The starting design was a 94-residue helical minibinder modelled against a toxin from Rhizobium, of which the sequence below may be a single domain.

Target sequence: MSYRLTRRAADNIREIYRRGTEIFGEAQAEAYHLHLEYVFELIADNPQISPERTEITPPARVHPAGSHLVIYRLKDNGDVIIIAVPNARADWQDNFG

Starting design: NKLIRKLKRLIKAVKKFRKQLKTKSPKELFRIARRIMRRTRRLRHTVVRSKASKRARRLLQRAKILFMRVRHKFFKKHPKLRILFTLERDSKDD

Here is the predicted structure of the unmutated complex.
């Protein structure tokens, strides 16, 4: 596994799981988390799968995962940093300038 | 080749982890999984930086796929540990 999480991304993932459990139950929340993990691994294996968006400050890459987006950056050393996992329908770009 | 040897040892460690699923505690299994993850990440960095051979890249991919399948078996029995495994920041050494 070759990705890391920021504190914001970790908090996003916790909240997705907590809210998913409340609304849909643990089984659905666990299934959704497995999907997120699959997408994180896909990104870590193919970090250029989504283009860099220079309109975001600092520039970042955006990839869909279910009803969420995975906002990530590829470092020079090959590490993938997952910056945030916002809801796809929220105004997430306001938090990135 | 030193990189090839390290990648073969990584695969062997994953196969050992698979056998240990039946005999080790969840806490110890979690620690083993984290150790394998860290080794995999270090070797991926080496593969990328060195423009490694097709053989080295194939061994790395084989190790990653096998580790994913074995992790899935472990976390199926302990789904809350899957979440914790995702949430652990890989910037800290054990």
């Amino acid at each position: 596994m070759s990705y890391r999480l920021t504190r914001r991304a970790a908090d996003n993932i916790r909240e997705i799981y907590r809210r998913g459990t409340e609304i849909f139950g643990e089984a659905q929340a666990e299934a959704y988390h497995l999907h997120l993990e699959y997408v994180f691994e896909l990104i870590a294996d193919n970090p250029q799968i989504s283009p860099e968006r220079t309109e975001i400050t600092p520039p970042a890459r955006v990839h869909p995962a279910g009803s969420h987006l995975v906002i990530y950056r590829l470092k020079d050393n090959g590490d993938v940093i997952i910056i945030a996992v916002p809801n796809a329908r929220a105004d997430w770009q306001d938090n990135f300038g | 080749n030193k990189l090839i040897r390290k990648l073969k040892r990584l695969i062997k460690a994953v196969k050992k982890f698979r056998k240990q699923l039946k005999t080790k505690s969840p806490k110890e299994l979690f620690r083993i999984a984290r150790r394998i993850m860290r080794r995999t990440r270090r070797l991926r960095h080496t593969v990328v930086r060195s423009k490694a051979s097709k053989r080295a890249r194939r061994l790395l991919q084989r190790a990653k796929i096998l580790f994913m399948r074995v992790r899935h078996k472990f976390f199926k029995k302990h789904p809350k540990l899957r979440i914790l495994f995702t949430l652990e920041r890989d910037s800290k050494d054990d």

All structures and outcomes described here reflect a computed view of the interface, and none was measured in a laboratory.

Helix 4 of the binder supplied most of the interface. Its I83, T86 and L87 lay against a helical patch formed by target A10, I13, R14, Y17, H33 and F40, while its P79, K80 and R82 met target E30, E26 and E37, respectively. From helix 3, K64 and R71 formed salt bridges with target D45 and E41. Helix 2 rested against the target's N-terminus and its G78 and D79, and binder D90, in the terminal loop, touched target R4. Each mutation was made in the best design available at that point, termed the template, and compared with it.

## Design 1: R89D

R89D was assessed as a loss in predicted affinity. Binder R89, at the end of helix 4, had only grazed target L5, T6 and R7, and with aspartate the binder could not be placed reliably. Such sparse contacts did not explain the result, and the starting design remained the template.

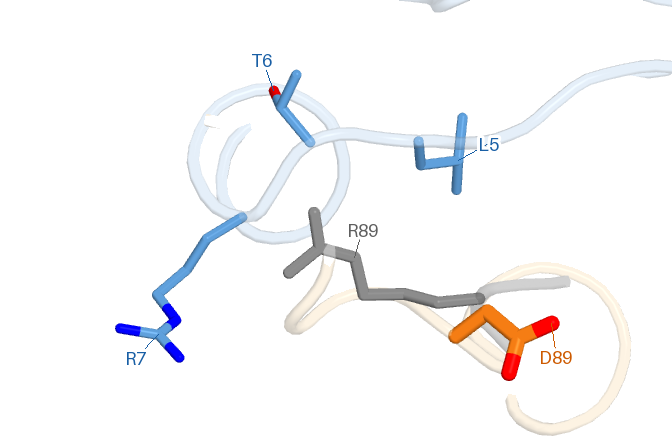
Close-up of R89D, with the old side chain in gray, the new one in orange, and target L5, T6 and R7 in blue. Only one of the repeated predictions is pictured each time, with dashes for its possible hydrogen bonds; the description keeps to bonds found in a majority of the models.

## Design 2: M68R

Against the template, M68R won on predicted affinity. Binder M68, in helix 3, had made no consistent contact, whereas arginine formed salt bridges with target E41 and D45. A long, positive side chain presumably suited this acidic stretch of helix. Elsewhere, binder R44 gained packing against target G78 and binder R89 a hydrogen bond to target Y3, while binder M37 and R41 released the target's N-terminus. M68R was carried forward.

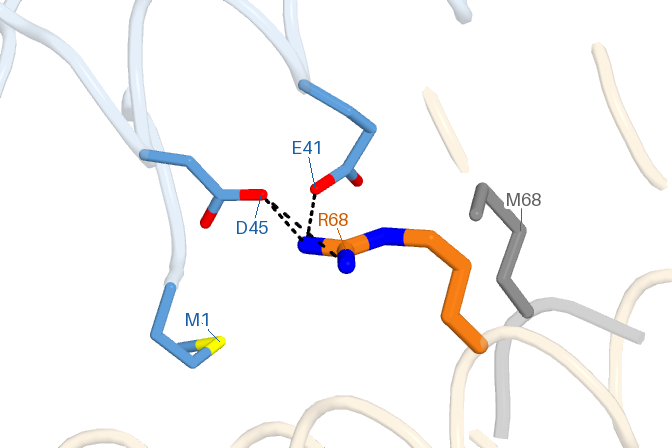
M68R shown with target M1, E41 and D45.

## Design 3: T86I

In the prediction, T86I looked like a large step backward. Binder T86, in helix 4, had nestled against target Y3, H33 and F40 and hydrogen-bonded to H33. Isoleucine is bulkier and has no hydroxyl, which may have mattered in this template, but no dependable binding mode emerged to show a cause. The mutation was dropped.

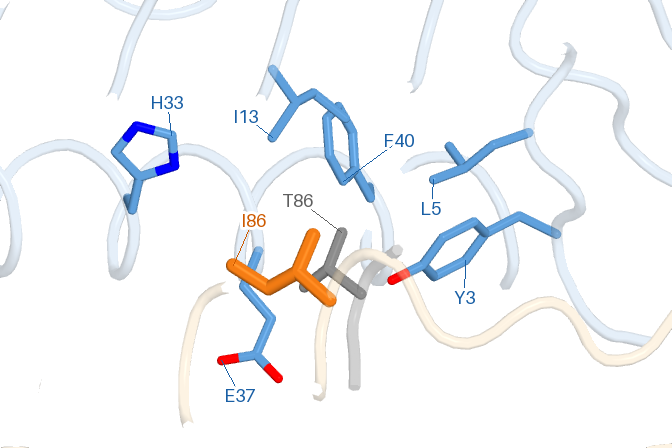
T86I shown with target Y3, L5, I13, H33, E37 and F40.

## Design 4: R82K

Next to the template, the R82K variant was predicted to bind far worse. Binder R82, in helix 4, had lain across target H33, L34 and E37, forming a salt bridge with E37. Lysine preserved all of this except the contact with target H33. Positive charge alone thus seemed insufficient, and the broad, flat guanidinium group of arginine probably contributed through packing as well. R82 was retained.

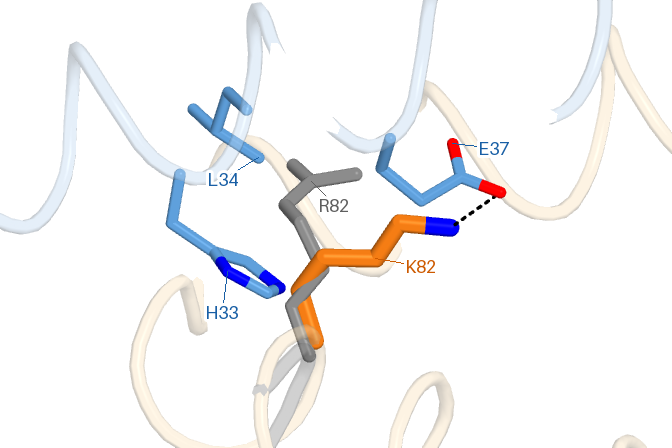
R82K beside target H33, L34 and E37.

## Design 5: R89K

The modelling suggested that R89K weakened binding. In the current template, binder R89 packed against and hydrogen-bonded to target Y3, paired its backbone with that of target L5, and formed a salt bridge with target E41. Lysine kept none of these and sat near target R7, where like charges may have repelled. Other contacts shifted too: binder M37 and F85 replaced K64 against target M1, and binder H45 lost its hydrogen bond to target D79. The template was unchanged.

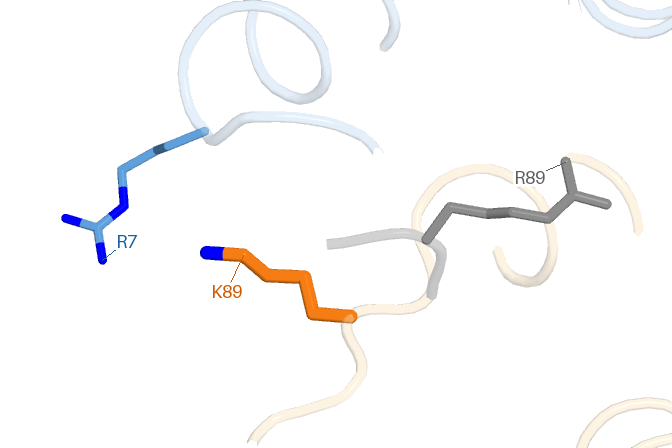
R89K near target R7, with the old binder superimposed on the new pose.

## Design 6: R82F

R82F was annotated as reducing predicted affinity. Phenylalanine covered target H33, L34 and E37 as arginine had, but could not form the salt bridge with E37. Binder R44 and H45 also lost their hydrogen bonds to target G78 and D79. Taken with the larger loss for lysine, this suggested that position 82 benefited from both shape and charge, with shape perhaps the more important. Arginine was kept.

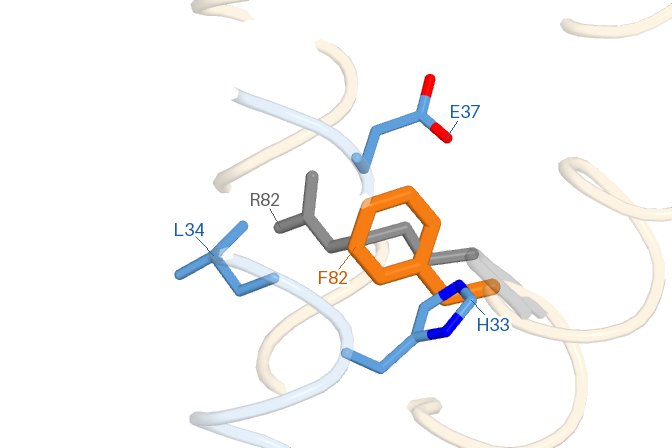
R82F beside target H33, L34 and E37.

## Design 7: P79I

For P79I, the computed verdict was a large loss. Binder P79, near the start of helix 4, had rested on target E30. Isoleucine additionally reached target L34, but binder R82 no longer touched target H33, the same contact that R82K had removed. The bulkier residue may have disturbed the seating of the helix. P79 was retained.

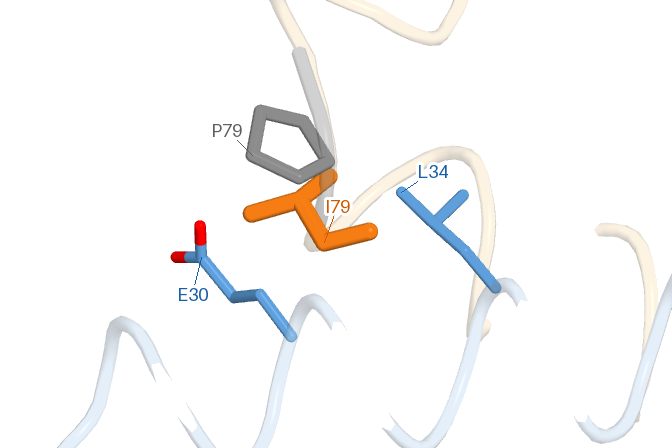
P79I shown with target E30 and L34.

## Design 8: R89H

R89H came out ahead of the template on predicted affinity. Histidine gave up arginine's hydrogen bond to target Y3 and salt bridge with target E41. It kept the packing against target Y3 and the backbone pairing with target L5, and now packed against L5 as well. A compact ring may have fitted this target strand better than the charged arginine, lysine or aspartate. R89H joined M68R in the template.

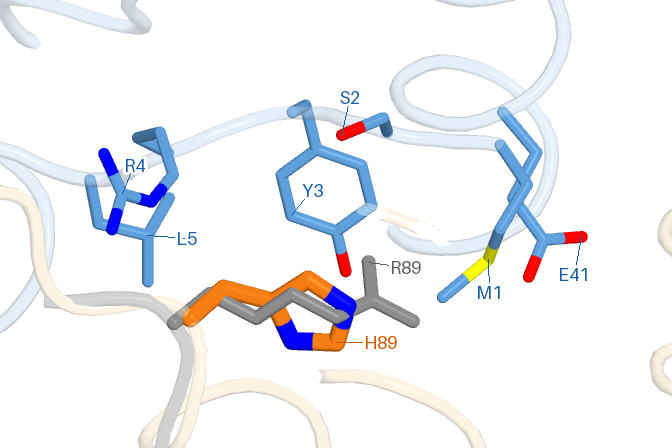
R89H alongside target M1 to L5 and E41.

## Design 9: D90V

As modelled, D90V looked like an improvement. Binder D90, just beyond helix 4, had only brushed target R4 and L5 in this template. Valine packed against target L5 and made a backbone hydrogen bond to target R4, as binder H89 now did too. A small hydrophobic side chain plausibly suited the leucine better than a carboxylate and helped the loop settle along the strand. D90V was carried forward.

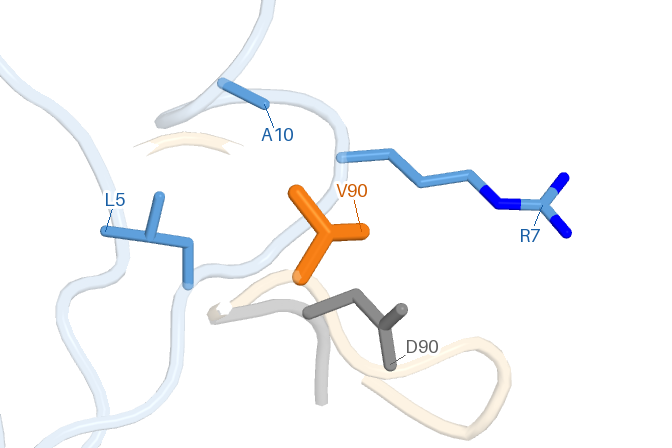
D90V shown with target L5, R7 and A10.

## Design 10: R71Y

The R71Y variant was predicted to bind about as well as the template. In helix 3, the salt bridge from binder R71 to target E41 gave way to a hydrogen bond from tyrosine, and binder H72 also hydrogen-bonded to that glutamate. These polar contacts may have compensated for the missing charge. The mutation was not adopted.

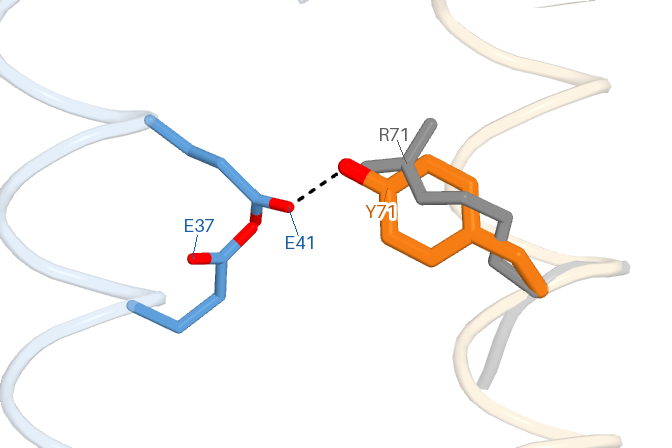
R71Y beside target E37 and E41.

## Design 11: I83N

The expectation from the model was that I83N greatly weakened binding. Binder I83, in helix 4, had sat among target I13, Y17 and H33, whereas asparagine touched only target R14. The effects extended to other helices, where binder H45 lost its hydrogen bond to target D79 and binder R68 its salt bridge with target D45. A polar amide was probably a poor match for an aliphatic and aromatic patch that helped position the whole binder. I83 was retained.

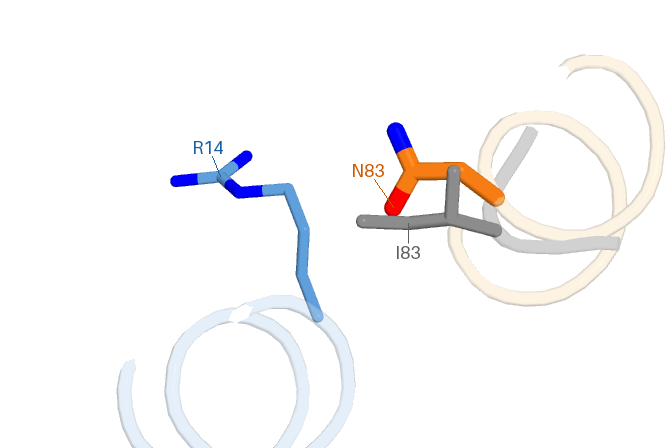
I83N near target R14, with the old binder superimposed on the new pose.

## Design 12: T86N

T86N was classed as strongly affinity-reducing in the prediction. Asparagine preserved threonine's hydrogen bond to target H33 and added another to target E37, but no longer packed against target H33 and F40. Binder I83 also parted from target I13, and binder H45 and H89 lost hydrogen bonds to target D79 and R4. Extra hydrogen bonding at position 86 apparently could not replace close nonpolar contact. The template stood.

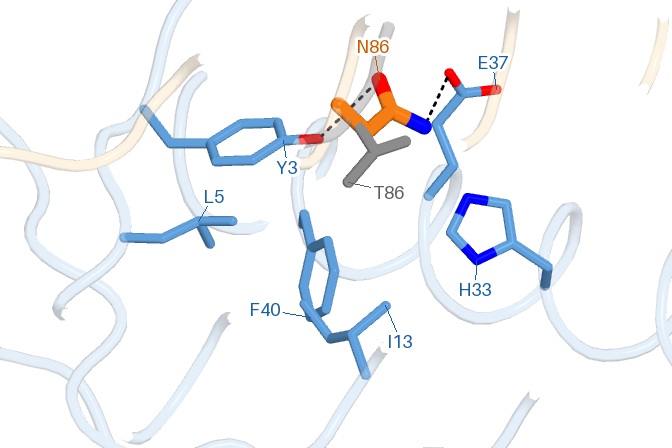
T86N shown with target Y3, L5, I13, H33, E37 and F40.

## Design 13: R44L

R44L was assessed as a gain in predicted affinity. Binder R44, in helix 2, had touched target M1, hydrogen-bonded to the backbone of target G78 and formed a salt bridge with target D79. Leucine instead lay against target M1 and S2. Binder H45 gained contact with target N77 and binder D94 a salt bridge with target K75, while binder K64 stopped packing against target M1. Hydrophobic contact at the N-terminus, together with these adjustments, may have outweighed the lost polar bonds. R44L was carried forward.

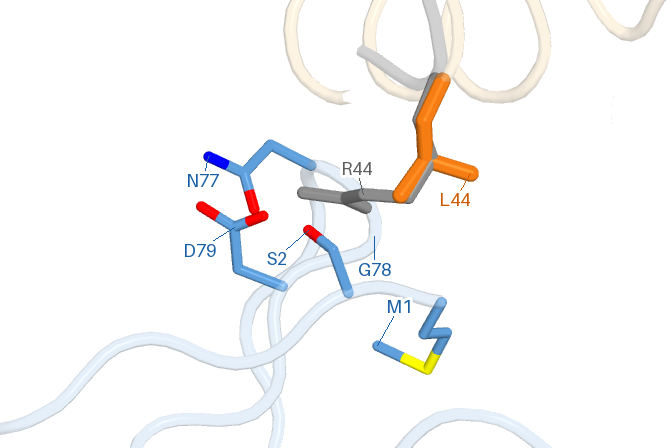
R44L shown with target M1, S2, N77, G78 and D79.

## Design 14: H45N

Against the template, H45N lost on predicted affinity. Binder H45, in helix 2, had leaned on target N77 and D79 and hydrogen-bonded to D79. The smaller asparagine scarcely reached that aspartate, suggesting that the ring was needed to span the gap. Binder H89 and V90 also lost their backbone hydrogen bonds to target R4. H45 was retained.

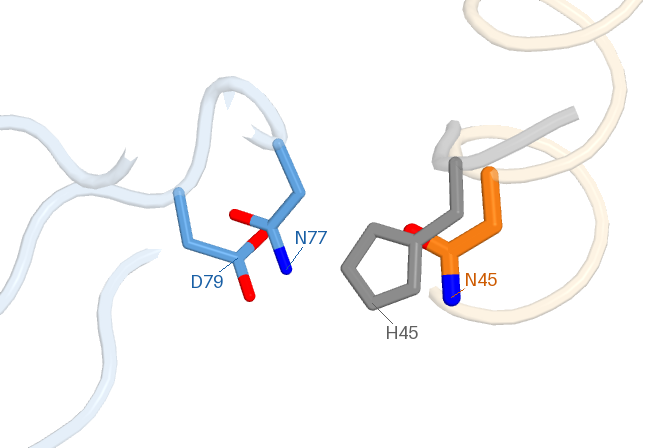
H45N beside target N77 and D79.

## Design 15: K80H

In the prediction, K80H appeared to make little difference. Binder K80, early in helix 4, had formed a salt bridge with target E26, whereas histidine made only glancing contact with target Y17, E26 and E30. That bridge probably contributed little, as is common for ion pairs exposed to water. The template was unchanged.

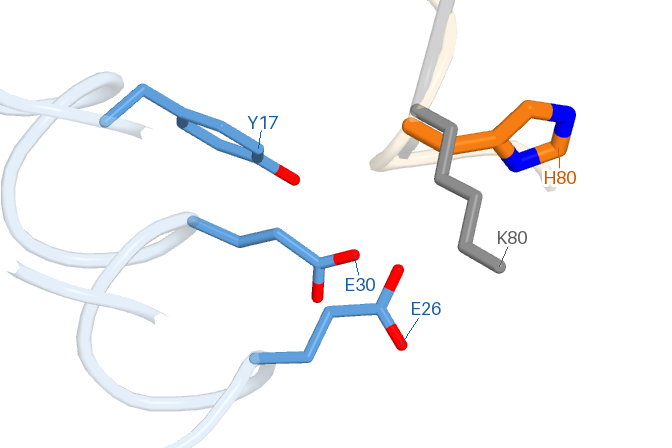
K80H shown with target Y17, E26 and E30.

## Design 16: P79S

Next to the template, the P79S variant was predicted to bind about equally well. Serine exchanged proline's packing against target E30 for a hydrogen bond to the same residue. Given the large loss with isoleucine, position 79 seemed to depend more on small size than on the proline ring itself. P79 stayed in the template.

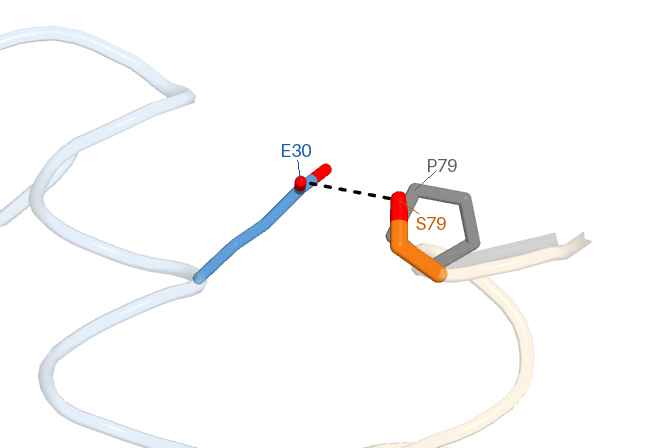
P79S beside target E30.

## Design 17: V90D

The modelling indicated that V90D, which restored the starting residue, weakened binding. Aspartate kept the backbone hydrogen bond to target R4 but lost valine's packing against target L5. Binder S91 gained a hydrogen bond to the backbone of target L5, yet binder H89 and S91 lost contacts with target R4, and binder D94 its salt bridge with target R73. The result supported a preference for a hydrophobic residue here, and V90 was kept.

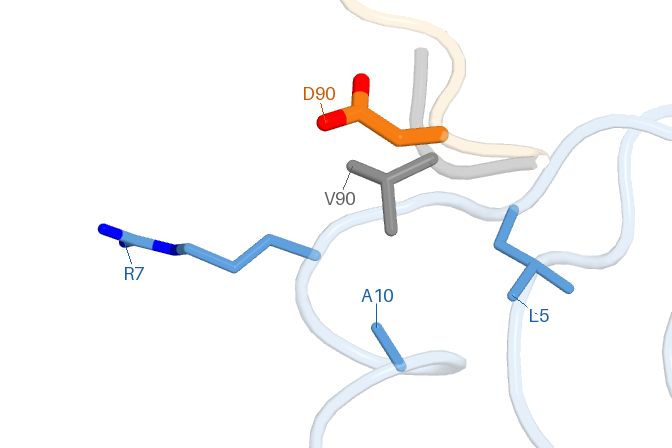
V90D shown with target L5, R7 and A10.

## Design 18: T86I

T86I, repeated in the current template, was annotated as neutral for predicted affinity. Threonine had hydrogen-bonded to target H33 and packed against H33 and F40, whereas isoleucine packed against target I13, E37 and F40. Binder R71 gained a salt bridge with target E37, and binder H89 a hydrogen bond to target Y3. Since the large loss in design 3, the template had acquired R89H, D90V and R44L, which together may have held the binder firmly enough to accommodate isoleucine. T86 was retained.

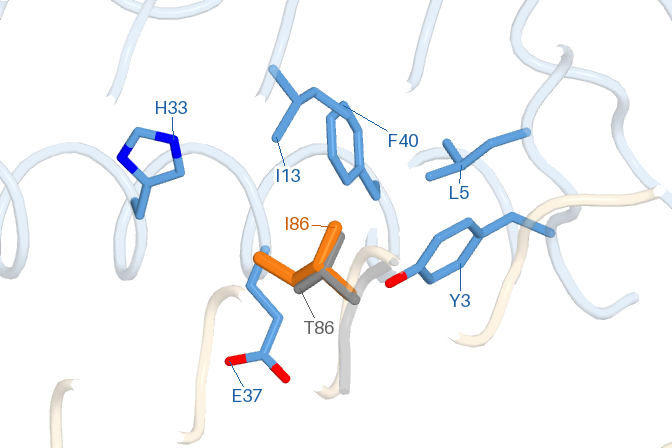
T86I shown with target Y3, L5, I13, H33, E37 and F40.

## Final design and target preferences

The best design of the series was design 13, which carried R44L, M68R, R89H and D90V. It was predicted to bind far better than the starting design, and its interface was modelled with confidence.

Final sequence: NKLIRKLKRLIKAVKKFRKQLKTKSPKELFRIARRIMRRTRRLLHTVVRSKASKRARRLLQRAKILFRRVRHKFFKKHPKLRILFTLEHVSKDD

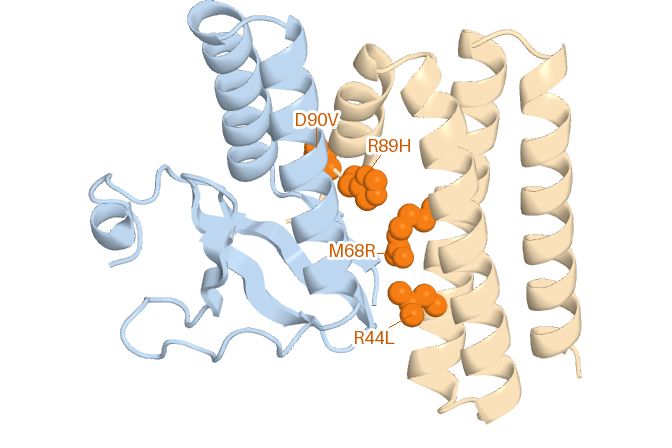
The whole final complex, with the target in pale blue, the binder in pale orange, and side chains that differ from the starting design as orange spheres.

The predictions favored an interface built around close packing of helix 4. This called for a hydrophobic residue at binder position 83, against target I13, Y17 and H33, and for arginine at 82, which both covered target H33 and L34 and paired with target E37. Position 86 did best when it touched target F40, with threonine the safer choice and isoleucine tolerated only in the later template. Binder L87 lay against target A10, I13 and R14 but was never varied.

Around this core, the predictions favored arginine at binder position 68, facing the acidic target E41 and D45. Along the target's N-terminal strand they favored side chains that packed well, namely leucine at 44, histidine at 89 and valine at 90. Histidine at binder position 45 was preferred against target N77 and D79. Binder positions 71 and 80 each gave up a salt bridge without evident cost, and 79 accepted proline or serine.

The computed results argued against bulk at binder position 79, lysine or phenylalanine at 82, asparagine at 45, 83 or 86, aspartate at 89 or 90, and lysine at 89. Preserving a charge or adding a hydrogen bond generally did not compensate when packing in the core was lost.